Fitting an antibody to a helical face of a Fasciola saposin

A surface that mixes charged and oily side chains poses an awkward chemical problem. A binder gains by covering the oily ones, but any charge it buries along the way loses its water and needs a new partner. Such a surface is on offer in the helices of this target, a saposin B-type domain-containing protein from Fasciola.

The target sequence: MNVQFTVVFLLFVFQQPDADVSPCEVCTMALDQLKKLLQIDAVKTEVEVLMKGVCAAFGPVKGLCEALVVKGIDIVFDLIQKQQPQDICAKIRLC

The starting binder, an antibody Fv: VH: EVQLQQSGAELVKPGASVKLSCTASGFDIDEYTIHWVKQRPEQGLEWIGRILPLINIIKYDPKFQGKATITADTSSNSAYLQLSSLTSEDTAVYYCSRHKRKRGLDYWGQGTLVTVSA VL: DIQMTQSPSSLSASLGGKVTITCKASQDISNQLAWYQHKPGKGPRLLIHYASKLHPGIPSRFSGSGSGRDYSFSISNLEPEDIATYYCLQFDYSVTFGGGTKLEIK

Co-folded model of the target and the binder:
Amino acid sequence: MNVQFTVVFLLFVFQQPDADVSPCEVCTMALDQLKKLLQIDAVKTEVEVLMKGVCAAFGPVKGLCEALVVKGIDIVFDLIQKQQPQDICAKIRLC
Amino acid sequence: EVQLQQSGAELVKPGASVKLSCTASGFDIDEYTIHWVKQRPEQGLEWIGRILPLINIIKYDPKFQGKATITADTSSNSAYLQLSSLTSEDTAVYYCSRHKRKRGLDYWGQGTLVTVSA
Amino acid sequence: DIQMTQSPSSLSASLGGKVTITCKASQDISNQLAWYQHKPGKGPRLLIHYASKLHPGIPSRFSGSGSGRDYSFSISNLEPEDIATYYCLQFDYSVTFGGGTKLEIK
């Protein structure tokens, strides 16, 4: 699914009366889409690449930062996949 | 079975453009990243760039910026490499490959020979 | 960008022997390295991924090892079909190949 198509689709879906859509519903819908995308091999690859890119700001310890991403990112992916969107959204206080 | 079938050899004139195709079977290209790789005669392998068709993210090696254009068409399950302003330096075999996370480039096309000759 | 320095550039060995090829990365690549066999007229063939893991269908006489910046690849019990060029490849933000090692069997 194209990023532009996904953005347009989400905007179309959320053109509802603004008083009827709670932050919790928005959060759970967004996380549900994220969980579907994270089943895709290439999406996980790009997320990992982006996270390693953040490591550029760490100067001399850039390599250590990148190693931690490589070792830890699968744990994060797995935690996201194993939890329900509502549970995650509750932890960040949107539900 | 996973396969990448590339288009046939090309004989082209300097200054022209050429578009090479790479068609996947046994998998959906919008679930993987597709890479393009160049090999000049008697030379090693050079990475050209990659595309993630699902969200149309494309990255090039700086050497190929402006020379190469990578596209994909998910409805035909195909990726494409266009080379512009051809010179003798573009005479090479061009490969497409599938990127499997943590494994690297696990399946490759058979290669397409491009010969640039006056 | 990550550079891969592969050694040696060419190699000659006897049937049944053992050869070792090395790759050194310009920074820690955390075992995100693969080894490929390339024969003229064919696409490259994945042999070893994640530095040391044998790809399905590849004979166990191929092996890989290493960590951090320093990686090695070995072929034991050399056979005539092993005549090829071998490449290491890292697959981080971009893809970088080593310079290749041309193997001949005398």
């Amino acid at each position: 699914m194209n990023v532009q198509f996904t953005v347009v689709f989400l905007l179309f879906v959320f053109q509802q009366p603004d008083a009827d859509v709670s932050p919790c519903e928005v959060c759970t819908m967004a996380l549900d889409q994220l969980k579907k995308l994270l089943q895709i091999d290439a999406v996980k690859t790009e997320v990992e690449v982006l996270m390693k890119g953040v490591c550029a700001a760490f100067g001399p310890v850039k390599g250590l930062c990148e190693a931690l991403v490589v070792k830890g990112i699968d744990i994060v992916f797995d935690l996201i996949q194993k939890q329900q969107p509502q549970d995650i959204c509750a932890k960040i206080r949107l539900c | 079975e996973v396969q990448l079938q590339q288009s046939g050899a090309e004989l082209v004139k300097p200054g022209a453009s050429v578009k090479l195709s790479c068609t996947a079977s046994g998998f959906d290209i919008d679930e993987y990243t597709i890479h393009w790789v160049k090999q000049r005669p008697e030379q090693g392998l050079e990475w050209i760039g990659r595309i993630l068709p699902l969200i149309n993210i494309i990255k090039y090696d700086p050497k190929f910026q402006g020379k190469a254009t990578i596209t994909a068409d998910t409805s035909s399950n195909s990726a494409y490499l266009q080379l512009s302003s051809l010179t003798s330096e573009d005479t090479a075999v061009y490969y497409c490959s599938r990127h499997k996370r943590k494994r690297g480039l696990d399946y490759w096309g058979q290669g397409t020979l491009v010969t640039v000759s006056a | 960008d990550i550079q891969m320095t592969q050694s040696p550039s060419s190699l000659s060995a006897s049937l049944g022997g053992k050869v070792t090829i090395t790759c050194k990365a310009s920074q820690d690549i955390s075992n995100q390295l693969a080894w490929y066999q390339h024969k003229p007229g064919k696409g490259p063939r994945l042999l070893i991924h994640y530095a040391s893991k044998l790809h399905p269908g590849i004979p166990s006489r191929f092996s890989g090892s290493g960590s951090g910046r320093d990686y090695s690849f070995s072929i034991s019990n050399l056979e005539p079909e092993d005549i090829a060029t071998y490449y290491c490849l890292q697959f981080d933000y971009s893809v970088t190949f080593g310079g290749g090692t041309k193997l001949e069997i005398k």

All structures and outcomes here are computed rather than measured, with each effect drawn from a comparison of predicted interfaces. Numbering is sequential along each chain, not by an antibody scheme. Binder residues are marked heavy or light, and unmarked residues belong to the target. Each design edits the template, meaning the best design so far.

Heavy L52F and L54Y change CDR-H2, where heavy Leu52 rests on Ala42 and heavy Leu54 on Met1 and Ile40. The variant is predicted to be about as able to bind as the template. The phenylalanine spreads over Ile40, Ala42 and Val43, while the tyrosine keeps Ile40 alone. This patch seems to accept rings without rewarding them, and the template stands.

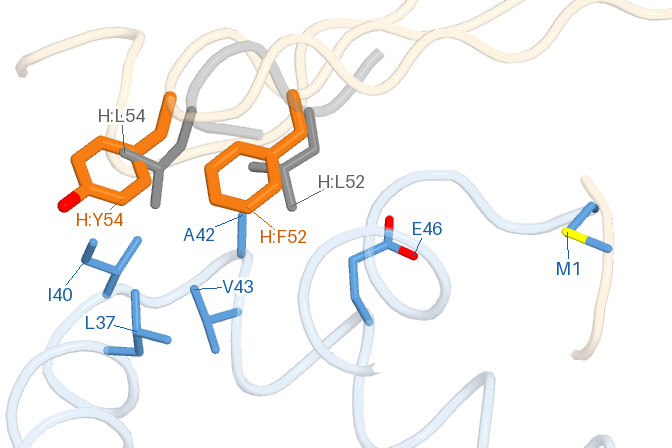
Heavy L52F and L54Y near Ile40, Ala42 and Val43, with old side chains gray, new ones orange and target residues blue. Only one of the repeated predictions is pictured each time, with dashes for its possible hydrogen bonds; only those that persist from model to model count as bonds in the text.

Further along that loop come heavy I55L and N56G. The isoleucine only brushes the target's N-terminus, and the asparagine has no lasting contact. This pair is predicted to bind more tightly, and it becomes the template. The leucine grazes Val43 and the glycine makes no steady contact, but heavy Ile57 now meets Glu46. The loop may settle differently, though neither edit can be credited separately.

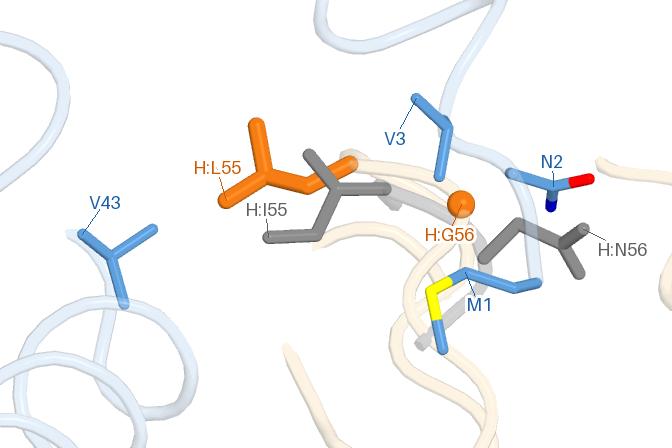
Heavy I55L and N56G with Met1, Asn2, Val3 and Val43.

Heavy D30F and L54N replace a CDR-H1 aspartate that skims Ile40 and the leucine that lies against it. The result is a looser predicted binder, and it is dropped. The phenylalanine still only skims Ile40, and the asparagine puts a polar amide on that oily residue, plausibly a poor match. Amid other shifts, heavy Lys100 loses its salt bridge to Asp41.

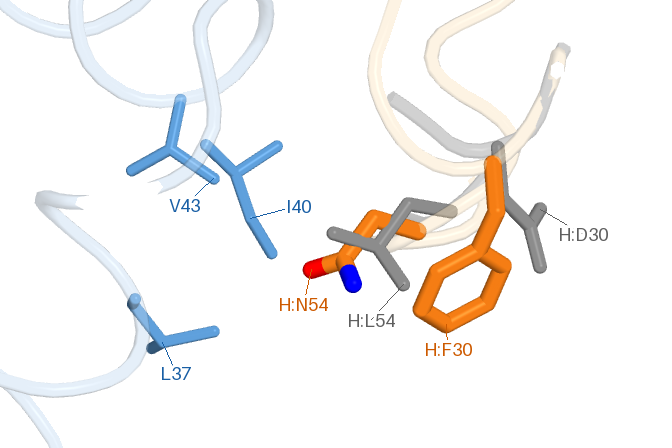
Heavy D30F and L54N with Leu37, Ile40 and Val43.

Heavy R101H comes with light Y93H. The CDR-H3 arginine forms salt bridges with Glu48 and Asp74, and the CDR-L3 tyrosine touches Val49. This mutant is expected to bind much as the template does, so it is not kept. Heavy His101 hydrogen-bonds to Thr45 and Asp74, light His93 leans on Lys52, and heavy Lys102 takes over the bridge to Glu48. The acids still have partners, which may explain the tie.

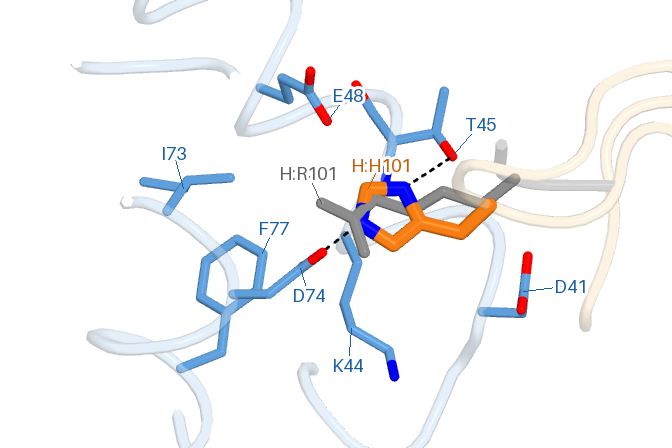
Heavy R101H among Asp41, Thr45, Glu48 and Asp74.

Light S30L and Y50G alter a CDR-L1 serine that just reaches Val70 and a CDR-L2 tyrosine with no steady contact. What they do is boost predicted binding, and both enter the template. The leucine covers Glu66, Ala67 and Val70, while the glycine stays clear of the target. Burying this largely nonpolar patch is a likely reason, although the edits are not tested apart.

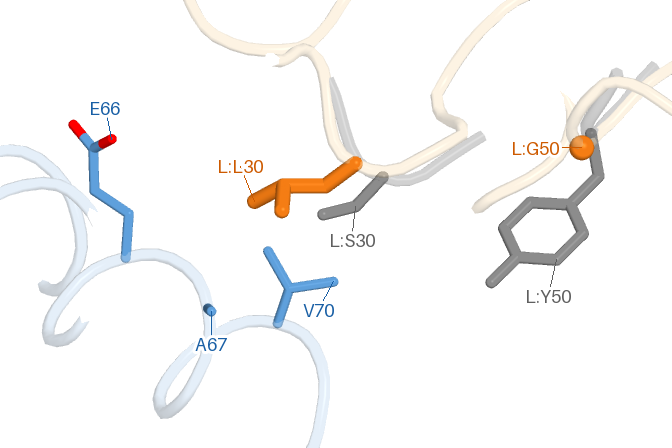
Light S30L and Y50G with Glu66, Ala67 and Val70.

Heavy Y32F removes the hydroxyl from a CDR-H1 ring that sits against Asp41. The variant is predicted to be just as able to bind. Phenylalanine makes the same contact, suggesting that the hydroxyl adds little. The template keeps its tyrosine.

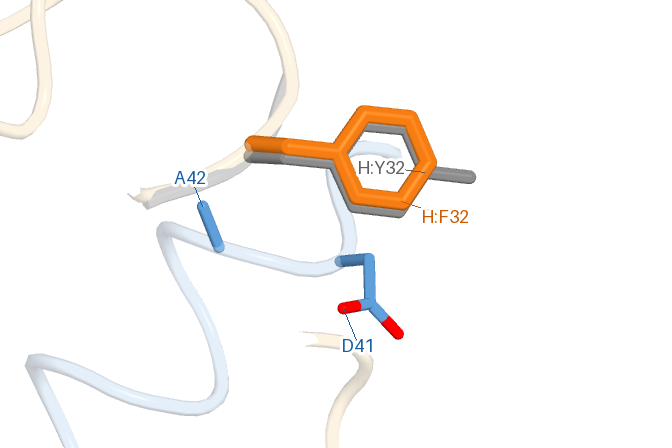
Heavy Y32F beside Asp41 and Ala42.

Light D92N neutralizes an aspartate that forms a salt bridge with Lys52. Taken alone, it is expected to bind about as tightly as the template, which stays unchanged. The asparagine hydrogen-bonds to Lys52 through both side chain and backbone, so a neutral polar partner appears sufficient.

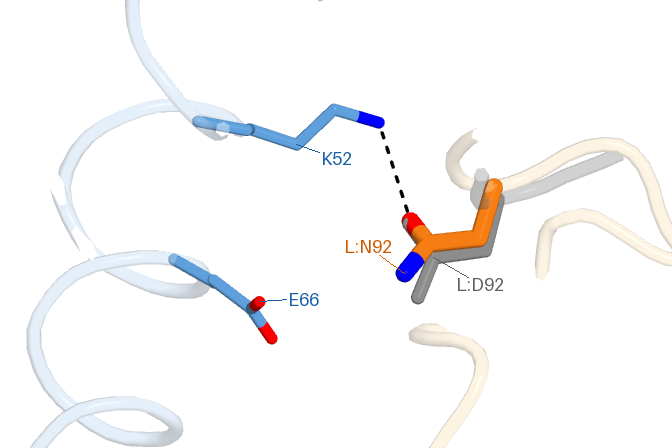
Light D92N with Lys52 and Glu66.

Heavy E31A and K100Y remove a glutamate that touches Ile40 and shares a backbone hydrogen bond with Ala42, and the lysine that pairs with Asp41. The outcome is a looser predicted binder, which is set aside. Both new residues make only glancing contact, and heavy Tyr32 slips off Asp41. Losing these polar links probably costs more than the replacements return.

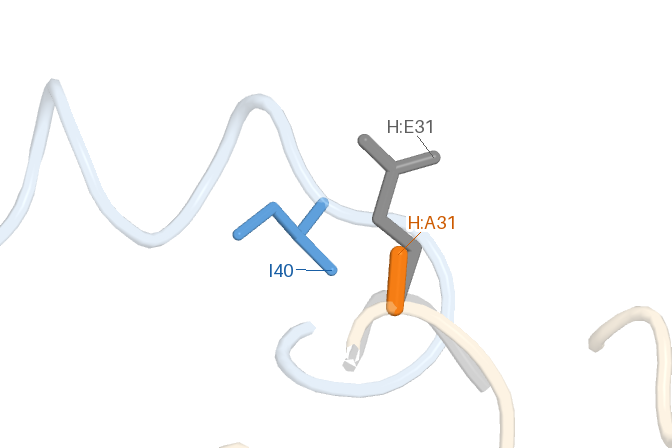
Heavy E31A beside Ile40.

Heavy H99Y swaps a CDR-H3 histidine that hovers at the edge of Asp41 and Thr45. The mutant is computed to bind about as avidly as the template, and it is not adopted. The tyrosine settles against Thr45, but that added contact brings no evident benefit.

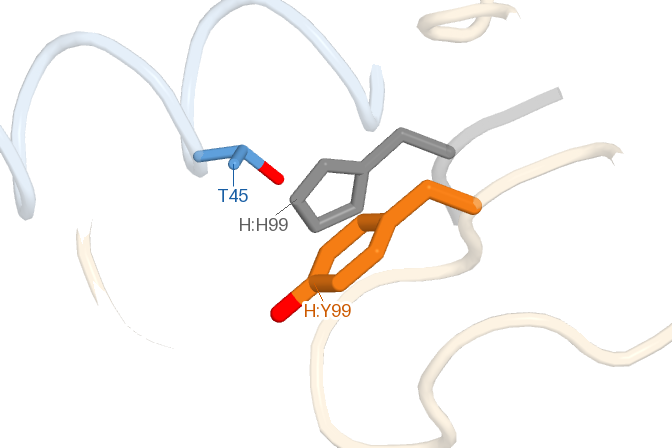
Heavy H99Y beside Thr45.

Heavy L52M and light L30Y replace leucines, the heavy one lying on Ala42 and Glu46, the light one on Glu66, Ala67 and Val70. They basically leave predicted binding as it was, and the leucines stay. The methionine adds Val43 and the tyrosine a hydrogen bond to the Gly63 backbone, while heavy Glu31 leaves Ile40. Both patches remain covered, which may be what counts.

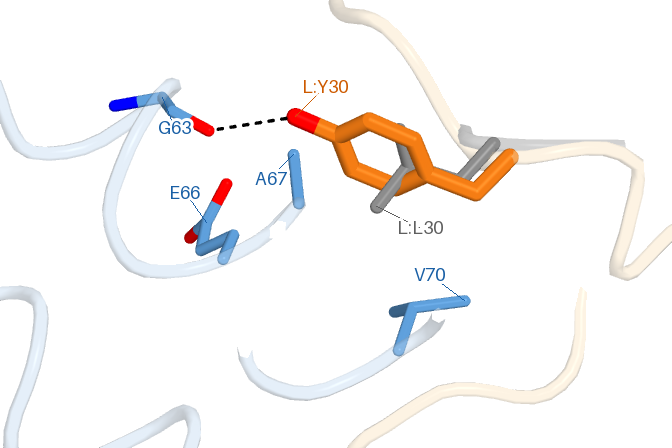
Light L30Y with Gly63, Glu66, Ala67 and Val70.

Heavy L52H changes the same heavy leucine, and light Q32S shortens a glutamine that hydrogen-bonds to Lys52. This variant is predicted to be less able to bind, so it is discarded. The histidine keeps only Ala42, the serine loses hold of the target, and the bridge from heavy Arg50 to Glu46 breaks. Any of these losses could be responsible.

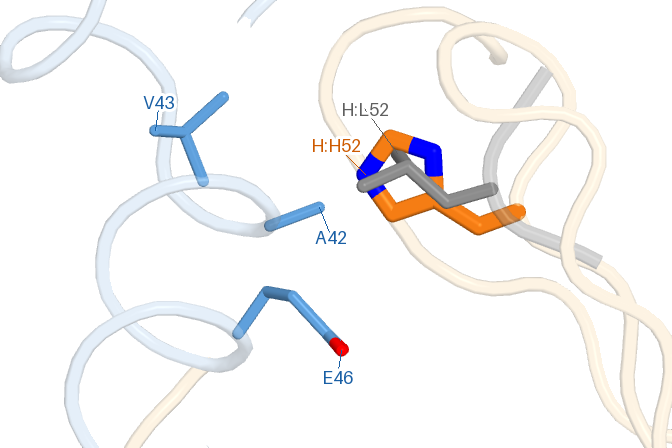
Heavy L52H with Ala42, Val43 and Glu46.

Heavy R101Q and light L30E change the arginine that spans Glu48 and Asp74 and the leucine over Glu66, Ala67 and Val70. The pair is expected to bind far less tightly, and it is rejected. The model cannot place the binder reliably, so there are no contacts to read. Removing a positive charge near acids while adding a negative one near Glu66 is a plausible cause.

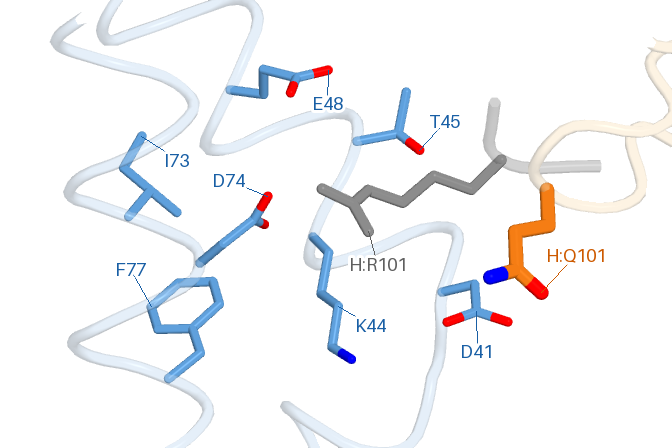
Heavy R101Q with Asp41, Lys44, Glu48 and Asp74.

Heavy L55H and K102F replace a leucine that lightly brushes Gln4, Val7 and Val43, and a lysine that bridges to Asp74. The predicted binder is much looser, and the template stands. The histidine lies against Asn2 and Val3, the phenylalanine hardly reaches Asp74, and heavy Leu54 comes off Ile40. The lost salt bridge is a natural suspect, but the CDR-H2 shift may share the blame.

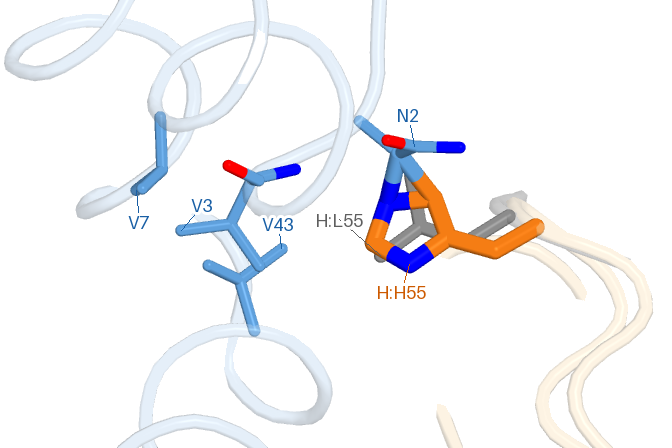
Heavy L55H with Asn2, Val3, Val7 and Val43.

Heavy R101S shrinks the arginine between Glu48 and Asp74, and light Y93D replaces a tyrosine that now hydrogen-bonds to Glu66. This mutant is predicted to bind less avidly, and it is left behind. The serine bonds only to Asp41 and the aspartate touches Val49. Heavy Lys102 again picks up Glu48, but serine, unlike histidine, seems too short to serve Asp74. The added negative charge may also hurt.

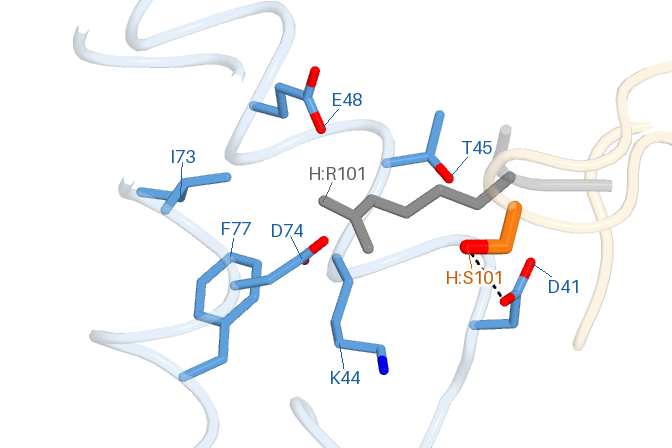
Heavy R101S with Asp41, Glu48, Asp74 and Phe77.

Light L30F puts a ring in place of the leucine on Glu66, Ala67 and Val70. What it does is leave expected binding about level, so leucine remains. Phenylalanine covers the same residues, suggesting that extra bulk has little more to bury.

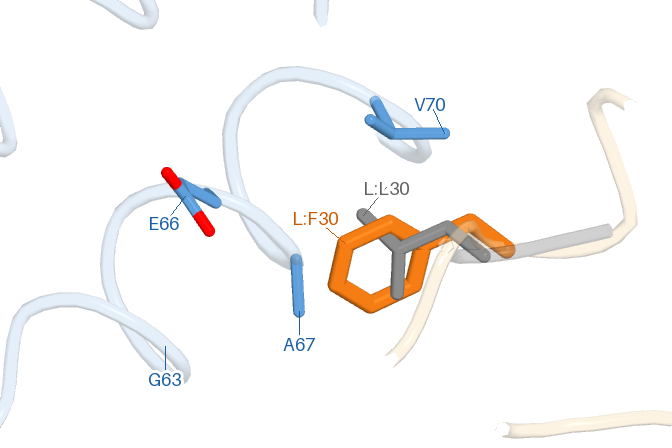
Light L30F with Glu66, Ala67 and Val70.

Heavy H99F revisits the histidine at the fringe of Asp41 and Thr45. The variant is predicted to be better able to bind, and it becomes the template. Phenylalanine rests on Thr45, as tyrosine does without a gain. Perhaps the spot suits a wholly nonpolar ring and penalizes a buried hydroxyl, but the contacts do not settle this.

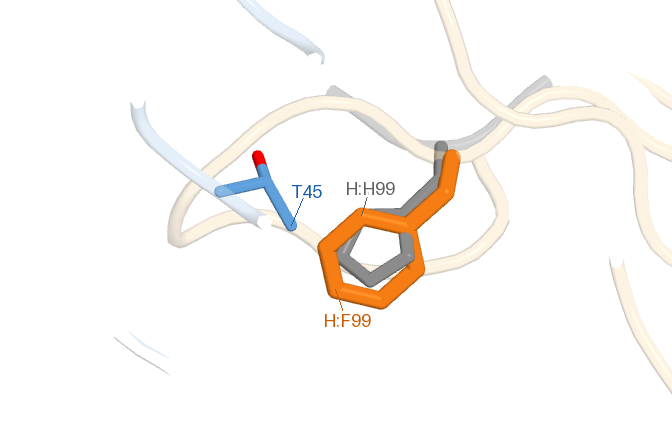
Heavy H99F beside Thr45.

Heavy L54I and F99L alter the leucine on Ile40 and the new ring on Thr45. Together they are expected to make the antibody bind less tightly, and neither is kept. Both replacements only graze their target neighbors, suggesting that shape matters as well as oiliness.

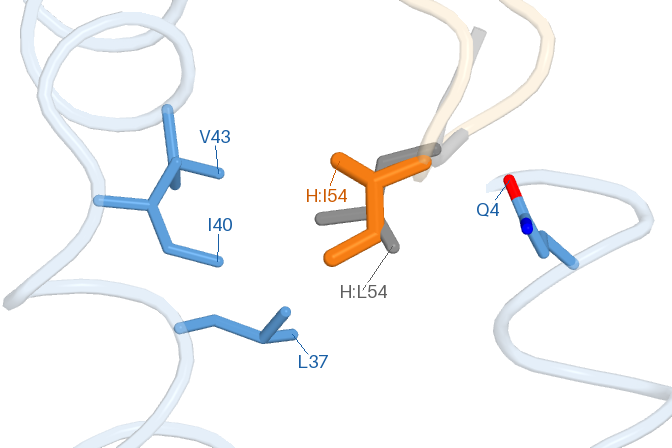
Heavy L54I with Leu37, Ile40 and Val43.

The best design overall carries heavy I55L, N56G and H99F with light S30L and Y50G. It is predicted to bind far better than the start, though confidence in its interface is only moderate.

Its sequence: VH: EVQLQQSGAELVKPGASVKLSCTASGFDIDEYTIHWVKQRPEQGLEWIGRILPLLGIIKYDPKFQGKATITADTSSNSAYLQLSSLTSEDTAVYYCSRFKRKRGLDYWGQGTLVTVSA VL: DIQMTQSPSSLSASLGGKVTITCKASQDILNQLAWYQHKPGKGPRLLIHGASKLHPGIPSRFSGSGSGRDYSFSISNLEPEDIATYYCLQFDYSVTFGGGTKLEIK

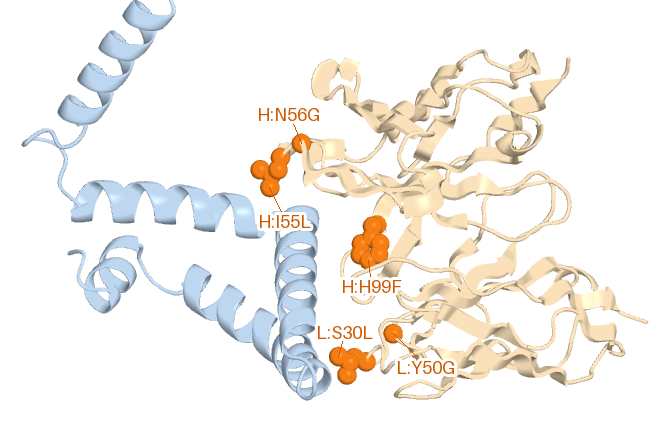
The final complex, with the target pale blue, the binder pale orange and the changed side chains as orange spheres.

The predictions favor a CDR-H3 that answers the target's acids, with heavy Lys100 at Asp41, heavy Arg101 at Glu48 and Asp74, and heavy Lys102 at Asp74. Histidine appears workable at heavy 101. Heavy Arg50 pairs with Glu46, the heavy Glu31 backbone holds Ala42, and Lys52 takes polar partners from light 32 and 92, which need not be charged.

Around these, the predictions favor nonpolar cover: phenylalanine at heavy 99 on Thr45, leucine or a ring at light 30 over Ala67 and Val70, and leucine or a larger hydrophobe at heavy 52 and 54 over Ala42 and Ile40. The changes to avoid, all judged from paired edits, are leaving the target's acids without partners, adding acids near Glu66, and putting small polar side chains on the oily patches.